A nanobody against a Deinococcus DUF306 protein

An arginine stood on a strand at one side of the site, offering a binder a positive charge, hydrogen-bond donors and a long stem to lean on. It belonged to our target, a DUF306 domain-containing protein from Deinococcus. Every structure and every change in binding that follows was computed, and none was measured.

The target sequence: MALLIAATPAQASTASVAPLILIDGTWAVARLSSGQTMPTGVRAVLNLVGGRITGTTGCNSVMGRYSHGGSNLVFQGLASTRKFCAGAAGTTETLVLKSLSGAQKVAVYGPTGQKSMRISGTGGTLYLVKQK

The starting nanobody: EVQLVESGGGLVQAGGSLRLSCAASGSISSNDEMGWYRQAPGKQRVVVASIINENNAYYSNSVKGRFTISRDNAKNTVYLQMNSLKPEDTAVYYCWLFTEDDREYWGQGTQVTVSS

This is the structural model for those sequences.
């Protein structure tokens, strides 16, 4: 049986030159919405390259796509593995995944050599630091 | 716009303490983030600590347990209490503000020198 799923073309709606916000890279989550630092032994990392997101919530792997224009960011087609993690890893995963749902605002800040990113949406906020 | 003015830097012996202050002029939201970065000679500027509120403060690993960041919203002022100072804490310390509307502001910096 042939798979007939056609790719939906991205809708481009930009009309003017917006400041370039460079979000490509590997980003480790440093803090979550309510200011909670990442629990000891739990590491969440997101890789954003060319409209693709991959990474880990600290429990499961995640993958999907994103659209980015100016300060607007939308994650699309997010899928994850379905391992159960008790304790801090499971709680952190829930907060990370909630923060990636829906439409988000993104900001990149900090000095050259130590960039940070904030991804803010209705499901929560992630504070990330750029990895080498 | 916003201006940030640091004070409290100086020369101190290893093991000593200093308290940095940074007053912001202008309108600051309680949801804005304030903090401190530092830059040692020949090194990149790096984060020391930041705060939104008493339940949302961040410390770099090199200062955890020795430094405490606090904020007085009535005075639009952020403080950095630096205890158990070490020579490697020697740097220019910059006050930093990042607003909810994505504007970033820096102070002029205040020198902290820790002698052995």
């Amino acid at each position: 049986m042939a798979l007939l799923i056609a790719a939906t073309p991205a809708q481009a709606s930009t009309a003017s030159v917006a400041p370039l916000i460079l979000i490509d890279g590997t980003w480790a989550v440093a803090r979550l919405s309510s200011g909670q630092t990442m629990p000891t032994g739990v590491r969440a990392v997101l890789n954003l390259v060319g409209g693709r997101i991959t990474g880990t919530t600290g429990c499961n792997s995640v993958m999907g796509r994103y659209s980015h224009g100016g300060s607007n960011l939308v994650f699309q087609g997010l899928a994850s593995t379905r391992k159960f993690c008790a304790g801090a890893a499971g709680t952190t995963e829930t907060l990370v995944l909630k923060s990636l749902s829906g439409a988000q605002k993104v900001a990149v800040y900090g000095p050259t050599g130590q960039k940070s990113m904030r991804i803010s949406g209705t499901g929560g906020t992630l504070y990330l630091v750029k990895q080498k | 716009e916003v201006q940030l003015v640091e004070s409290g830097g100086g020369l101190v012996q290893a093991g000593g303490s200093l308290r940095l202050s940074c007053a912001a002029s202008g309108s600051i939201s309680s949801n804005d983030e304030m903090g401190w970065y530092r830059q040692a000679p020949g090194k990149q500027r790096v984060v020391v600590a930041s705060i939104i509120n008493e339940n949302n403060a961040y410390y770099s690993n090199s200062v955890k347990g020795r430094f405490t960041i606090s904020r007085d919203n009535a005075k639009n002022t952020v403080y950095l209490q630096m205890n158990s100072l070490k020579p490697e804490d020697t740097a220019v310390y910059y006050c930093w503000l990042f607003t909810e509307d994505d504007r970033e502001y820096w102070g002029q910096g205040t020198q902290v020198t820790v002698s052995s």

We number straight along each chain, without an antibody numbering scheme. That arginine, the target's Arg31, met the binder's Glu33 in CDR1 and Tyr58 in CDR2. CDR3 lay across the target's Lys105, Ala107, Tyr109 and Arg118, while the framework rested against its loop at Pro111 and Gln114. Each candidate carried changes to the binder and was compared with the parent, the best design up to then.

Candidate 1. With Glu104→Asn in CDR3, the predicted hold on the target was far looser than the parent's. The glutamate had hydrogen-bonded to the backbone of the target's Gly110. The shorter, neutral asparagine may have been unable to replace it, but no reliable pose emerged to show this.

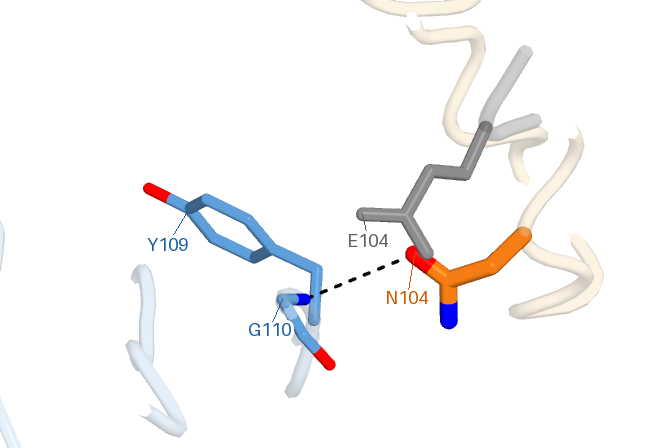
Glu104→Asn near the target's Tyr109 and Gly110, with the old side chain gray, the new one orange and target residues blue. Dashes in these pictures mark polar contacts in a single prediction; the description keeps to bonds found in a majority of the models.

Candidate 2. Arg103→Lys, also in CDR3, was predicted to bind about as well as the parent. Neither side chain kept in touch with the target, and the charge was conserved. The binder's Asn56 picked up a hydrogen bond to the backbone of the target's Ser34, but we kept the parent.

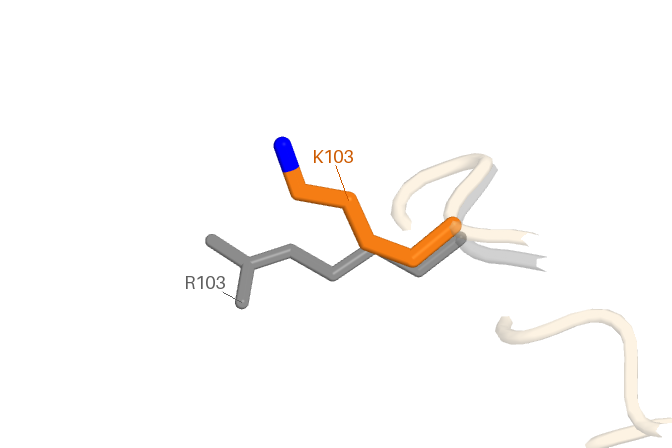
Arg103→Lys, with no target residue near enough to draw.

Candidate 3. Asn53→Gly in CDR2 made the binder neither more nor less potent in the model. Neither residue had a lasting contact, so removing the side chain apparently cost little. Neighboring Ile52 settled against the target's Tyr127, yet the parent stayed.

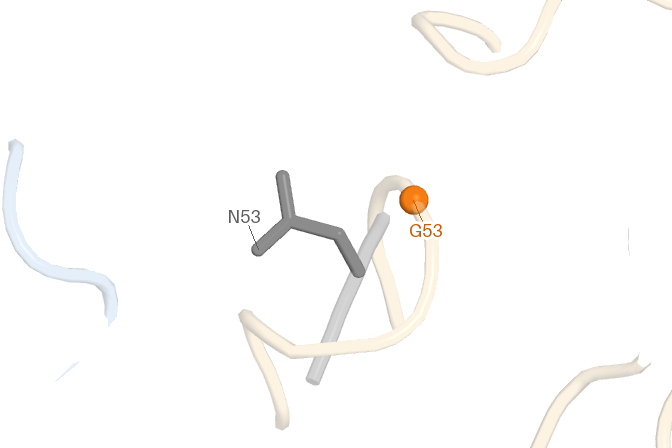
Asn53→Gly, with the old binder overlaid on the new pose and no target residue close enough to show.

Candidate 4. Asn56→Asp and Ala57→Gly in CDR2, with Phe98→Trp and Glu104→Thr in CDR3, came out far worse in predicted binding. In the parent, Asn56 had touched the target's Ser34, Phe98 had covered its Ala107, Tyr109 and Arg118, and Glu104 had held Gly110. The new complex could not be placed with confidence. Losing Glu104 again was a plausible cause, though no single change could be blamed.

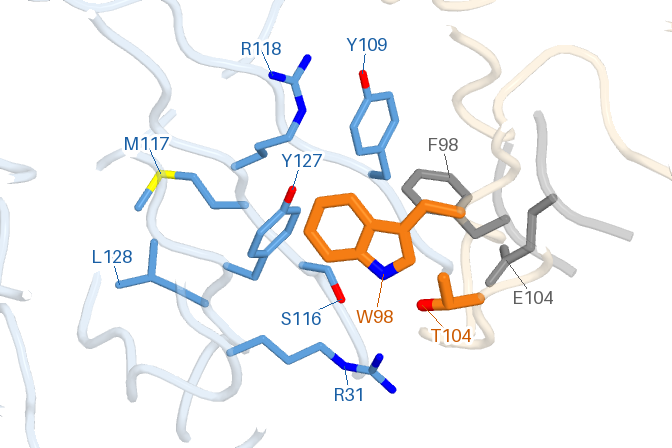
Phe98→Trp and Glu104→Thr among target residues including Arg31, Tyr109, Arg118 and Tyr127.

Candidate 5. For Asp102→Glu in CDR3, computed binding held steady. The longer acid still lay against the target's Ala107 but gave up the salt bridge to Arg118. The binder's Glu33 paired with that arginine instead, perhaps compensating. The change was not kept.

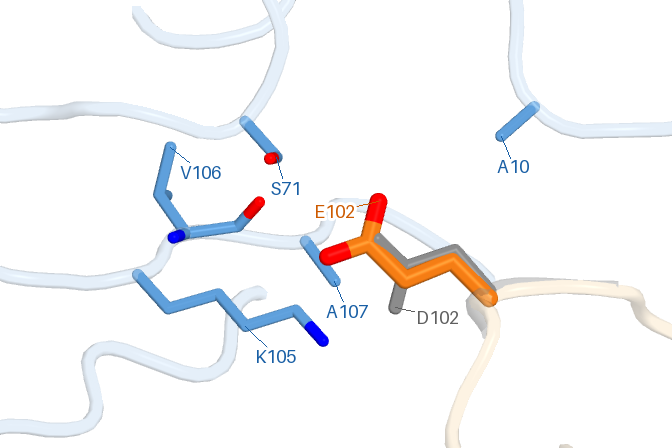
Asp102→Glu near the target's Lys105, Val106 and Ala107, with the old binder overlaid on the new pose.

Candidate 6. With Phe98→Ile, the modelled grip was about as firm as the parent's. The smaller side chain kept the target's Tyr109 but no longer reached Ala107 or Arg118, while the binder's Glu104 and Gln44 gained packing on the target's Tyr109 and Gly113, respectively. An aromatic ring seemed dispensable here, but the parent stood.

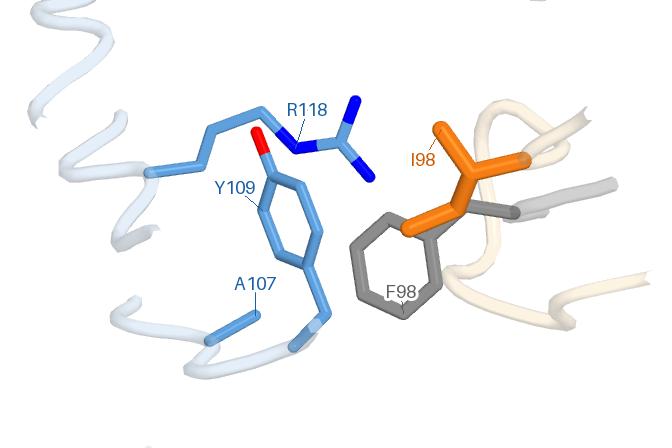
Phe98→Ile beside the target's Ala107, Tyr109 and Arg118.

Candidate 7. Tyr58→Phe in CDR2 was expected to bind far better than the parent. Without its hydroxyl, the ring moved from the target's Arg31 to its Thr37. The binder's Ser50 now made a backbone hydrogen bond to Arg31, and Ile52 packed against both Arg31 and Tyr127, although Asn56 stopped leaning on Ser34. The less polar ring apparently let CDR2 seat more closely around the arginine. This became the parent.

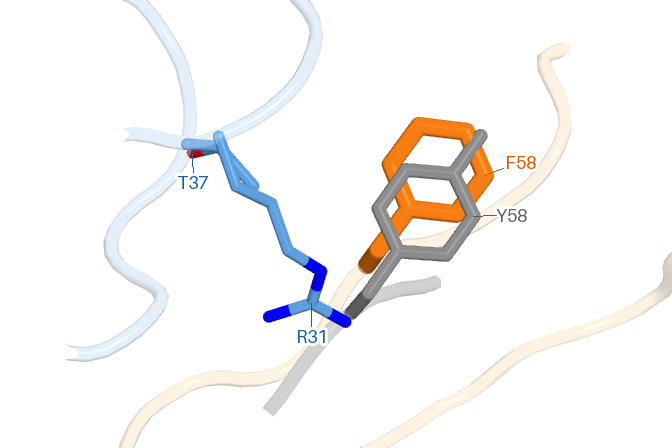
Tyr58→Phe with the target's Arg31 and Thr37.

Candidate 8. Asn53→Ile left the binder much less potent by prediction. The asparagine had only grazed the target's Ser34, and isoleucine found no stable partner. Yet the binder's Ser50, Ile52 and Asn56 all lost contacts with Arg31. Since glycine had been tolerated in the earlier parent, the bulky branched side chain may have distorted the loop.

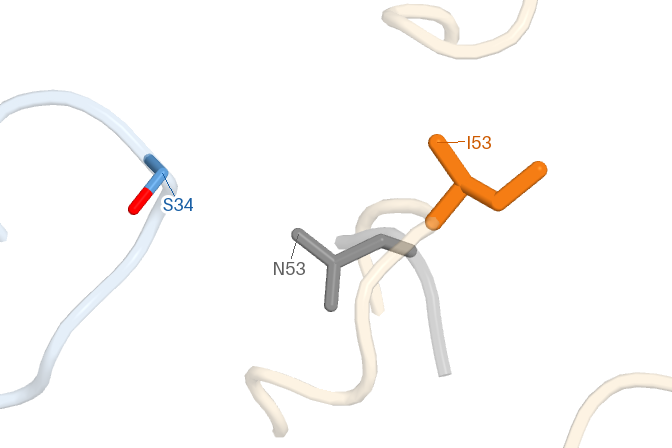
Asn53→Ile near the target's Ser34.

Candidate 9. Asp102→Thr came out as a large step down in predicted binding. In this parent the aspartate formed salt bridges with the target's Lys105 and Arg118, whereas threonine kept only the packing on Ala107. Glu33 again paired with Arg118, but Ser50 and Ile52 let go of the target's Arg31. Set beside the tolerated glutamate, this suggested that the negative charge mattered.

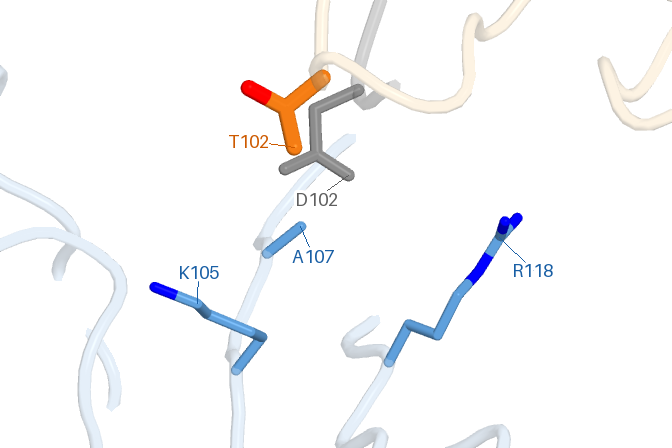
Asp102→Thr with the target's Lys105, Ala107 and Arg118.

Candidate 10. For Ala57→Ile in CDR2, computed binding deteriorated sharply. Both residues merely brushed the target. The binder's Asn56 gained a hydrogen bond to the target's Arg31, but Ser50 and Ile52 lost their hold on it. The extra bulk seemed to unsettle its neighbors while adding little contact of its own.

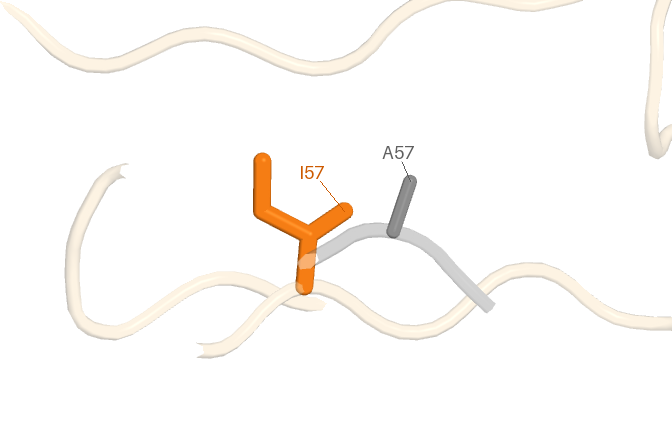
Ala57→Ile, with no target residue within drawing range.

Candidate 11. With Ser50→Thr in CDR2, the predicted hold was much looser. Serine had hydrogen-bonded to the target's Arg31 through both backbone and side chain, while threonine hardly reached it. The pose shifted, Phe58 moved onto Arg31, and the binder's Ile52 and Asn56 came away from it. There was probably no room for the added methyl group.

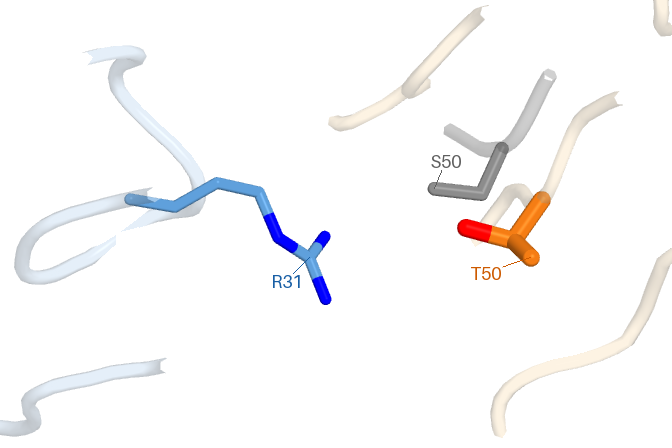
Ser50→Thr next to the target's Arg31.

Candidate 12. Asn56→His, Ala57→Pro and Phe58→His in CDR2, with Asp101→Val in CDR3, gave a design predicted to bind better than the parent. His56 preserved the backbone bond to the target's Arg31 and the packing on Gly35 and Gln36, though not the bond to Ser34. Pro57 added a backbone hydrogen bond to the target's Thr37, where His58 also rested. Val101 lost the aspartate's faint touch on the target's Lys105, and Glu100 lost its backbone bond there. Proline may have stiffened the loop usefully, but the credit could not be divided. All four changes went forward.

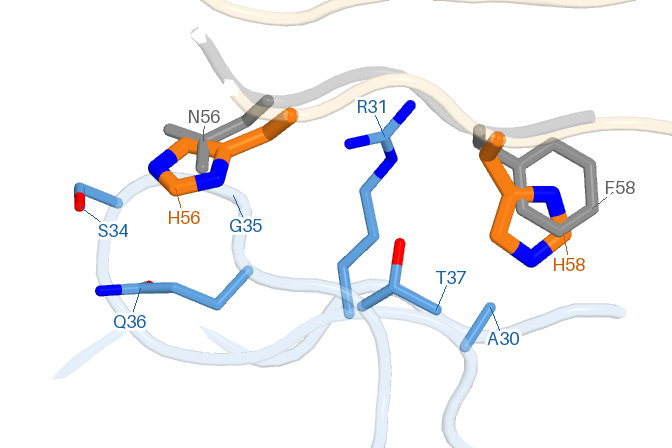
Asn56→His and Phe58→His along the target's Ala30, Arg31 and Ser34 through Thr37.

Candidate 13. His58→Leu made the binder more potent in the model. Histidine had rested on the target's Thr37 alone, and leucine reached Arg31 as well. Its nonpolar side chain plausibly suited the arginine's stem and the threonine's methyl group, even though Pro57 lost its hydrogen bond. This became the parent.

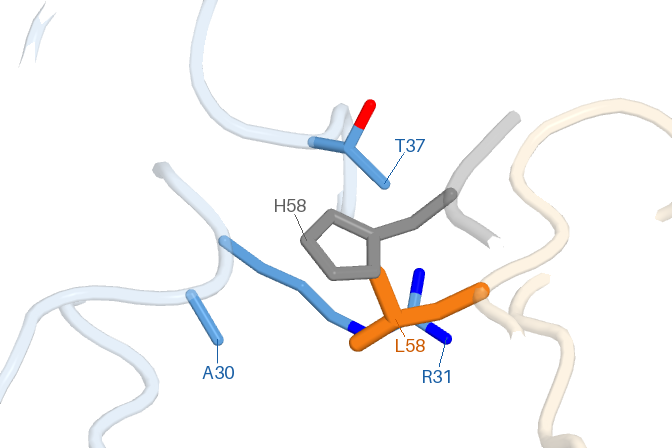
His58→Leu with the target's Ala30, Arg31 and Thr37.

Candidate 14. Asp102→Phe came out worse in predicted binding. The ring spread over the target's Lys105, Val106, Ala107, Arg118 and Ser120, but the aspartate's salt bridges vanished. The binder's Thr99 and Glu100 lost their backbone bonds to Arg118, and Phe98 left Ala107. Broader packing, even with Glu33 pairing with Arg118, apparently could not replace the charge.

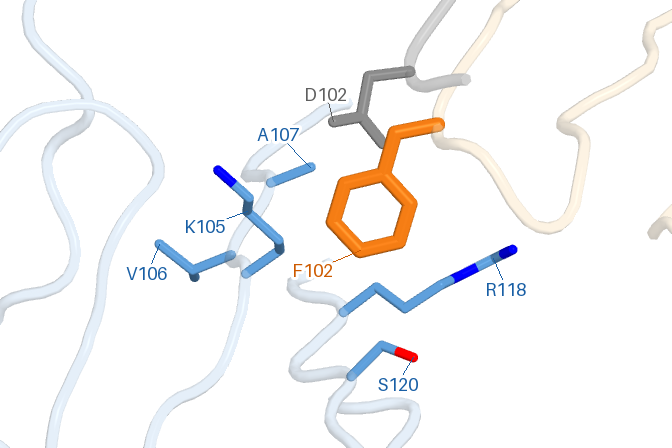
Asp102→Phe against the target's Lys105, Val106, Ala107, Arg118 and Ser120.

Candidate 15. For Glu33→Thr in CDR1, His56→Gln in CDR2, and Glu100→Trp and Arg103→Met in CDR3, computed binding fell steeply. Gln56 kept the histidine's contacts and added a bond to the backbone of the target's Gln36, Trp100 added packing on Arg118, and position 103 stayed clear of the target. However, Thr33 lost the salt bridge to Arg31, and Asp102 lost its bridge to Lys105. The lost charge pairs were likely suspects, though no change was isolated.

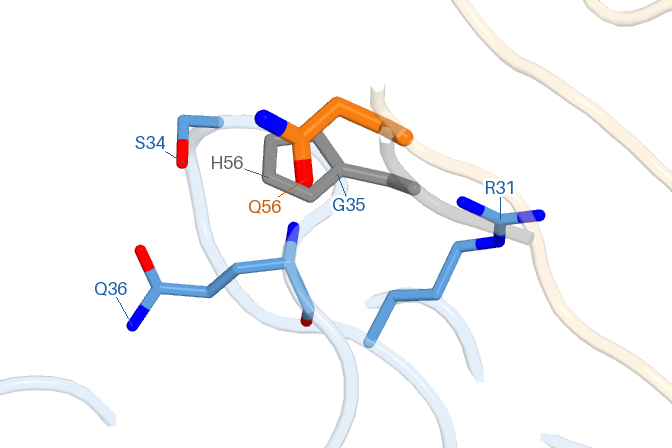
His56→Gln near the target's Arg31, Ser34, Gly35 and Gln36.

Candidate 16. With His56→Ile in CDR2 and Phe98→Tyr, Thr99→Pro and Tyr105→Arg in CDR3, the expected grip was far looser. No trustworthy pose remained, so the contacts could not explain it. The binder's His56 and Phe98 had both sat in the interface, unlike its Tyr105. Thr99 had made a backbone bond to the target's Arg118, which proline, lacking an amide hydrogen, might have disrupted.

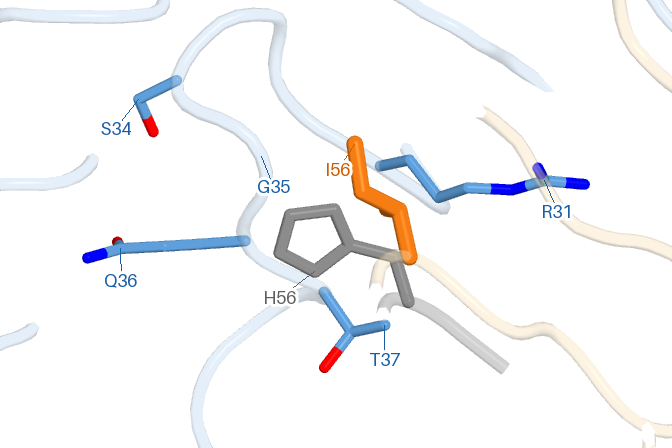
His56→Ile with the target's Arg31 and Ser34 through Thr37.

Candidate 17. Leu58→Met was expected to bind about the same as the parent. Methionine kept the target's Arg31 and Thr37 and extended to Ala30, suggesting that either nonpolar side chain could fill this spot. Leucine stayed.

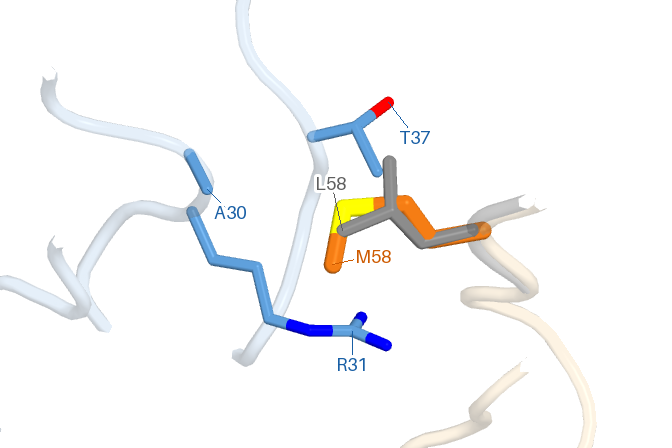
Leu58→Met beside the target's Ala30, Arg31 and Thr37.

The best design overall was candidate 13, carrying Asn56→His, Ala57→Pro, Tyr58→Leu and Asp101→Val. It was predicted to bind far better than the start, with a confidently modelled interface.

The final sequence: EVQLVESGGGLVQAGGSLRLSCAASGSISSNDEMGWYRQAPGKQRVVVASIINENHPLYSNSVKGRFTISRDNAKNTVYLQMNSLKPEDTAVYYCWLFTEVDREYWGQGTQVTVSS

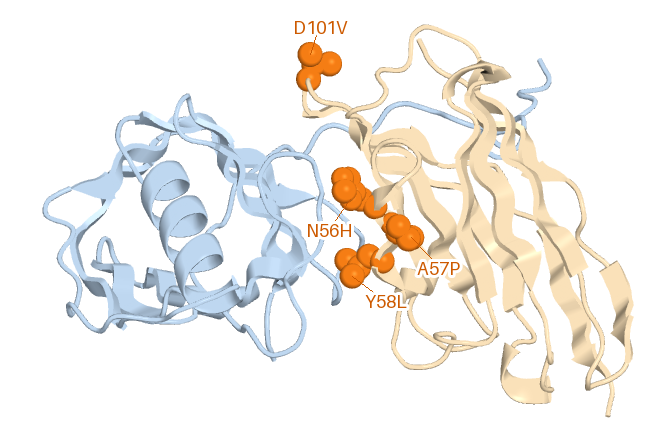
The whole final complex, with the target pale blue, the binder pale orange and side chains that differ from the start as orange spheres.

So what did this target want? Around its Arg31, the predictions favored a close-fitting CDR2: a small hydrogen-bonding serine at binder position 50, Ile52 for packing, and leucine or methionine at 58 to span Arg31 and Thr37. The binder's Glu33 supplied the opposite charge, and His56 and Pro57 worked as part of a group, although none of these was tested alone.

Near the target's Lys105 and Arg118, the predictions favored an acid at binder position 102, alongside backbone bonds from 99 and 100. They also favored keeping Glu104 for the target's Gly110, and accepted either phenylalanine or isoleucine at 98 against its Tyr109. The framework contacts with the target's Pro111 and Gln114 persisted but were never varied.

The changes to avoid, by these predictions, were shortening Glu104 to asparagine, trading the charge at 102 for a neutral side chain, and putting branched bulk at 50, 53 or 57, where even residues that scarcely met the target could loosen the modelled hold on Arg31.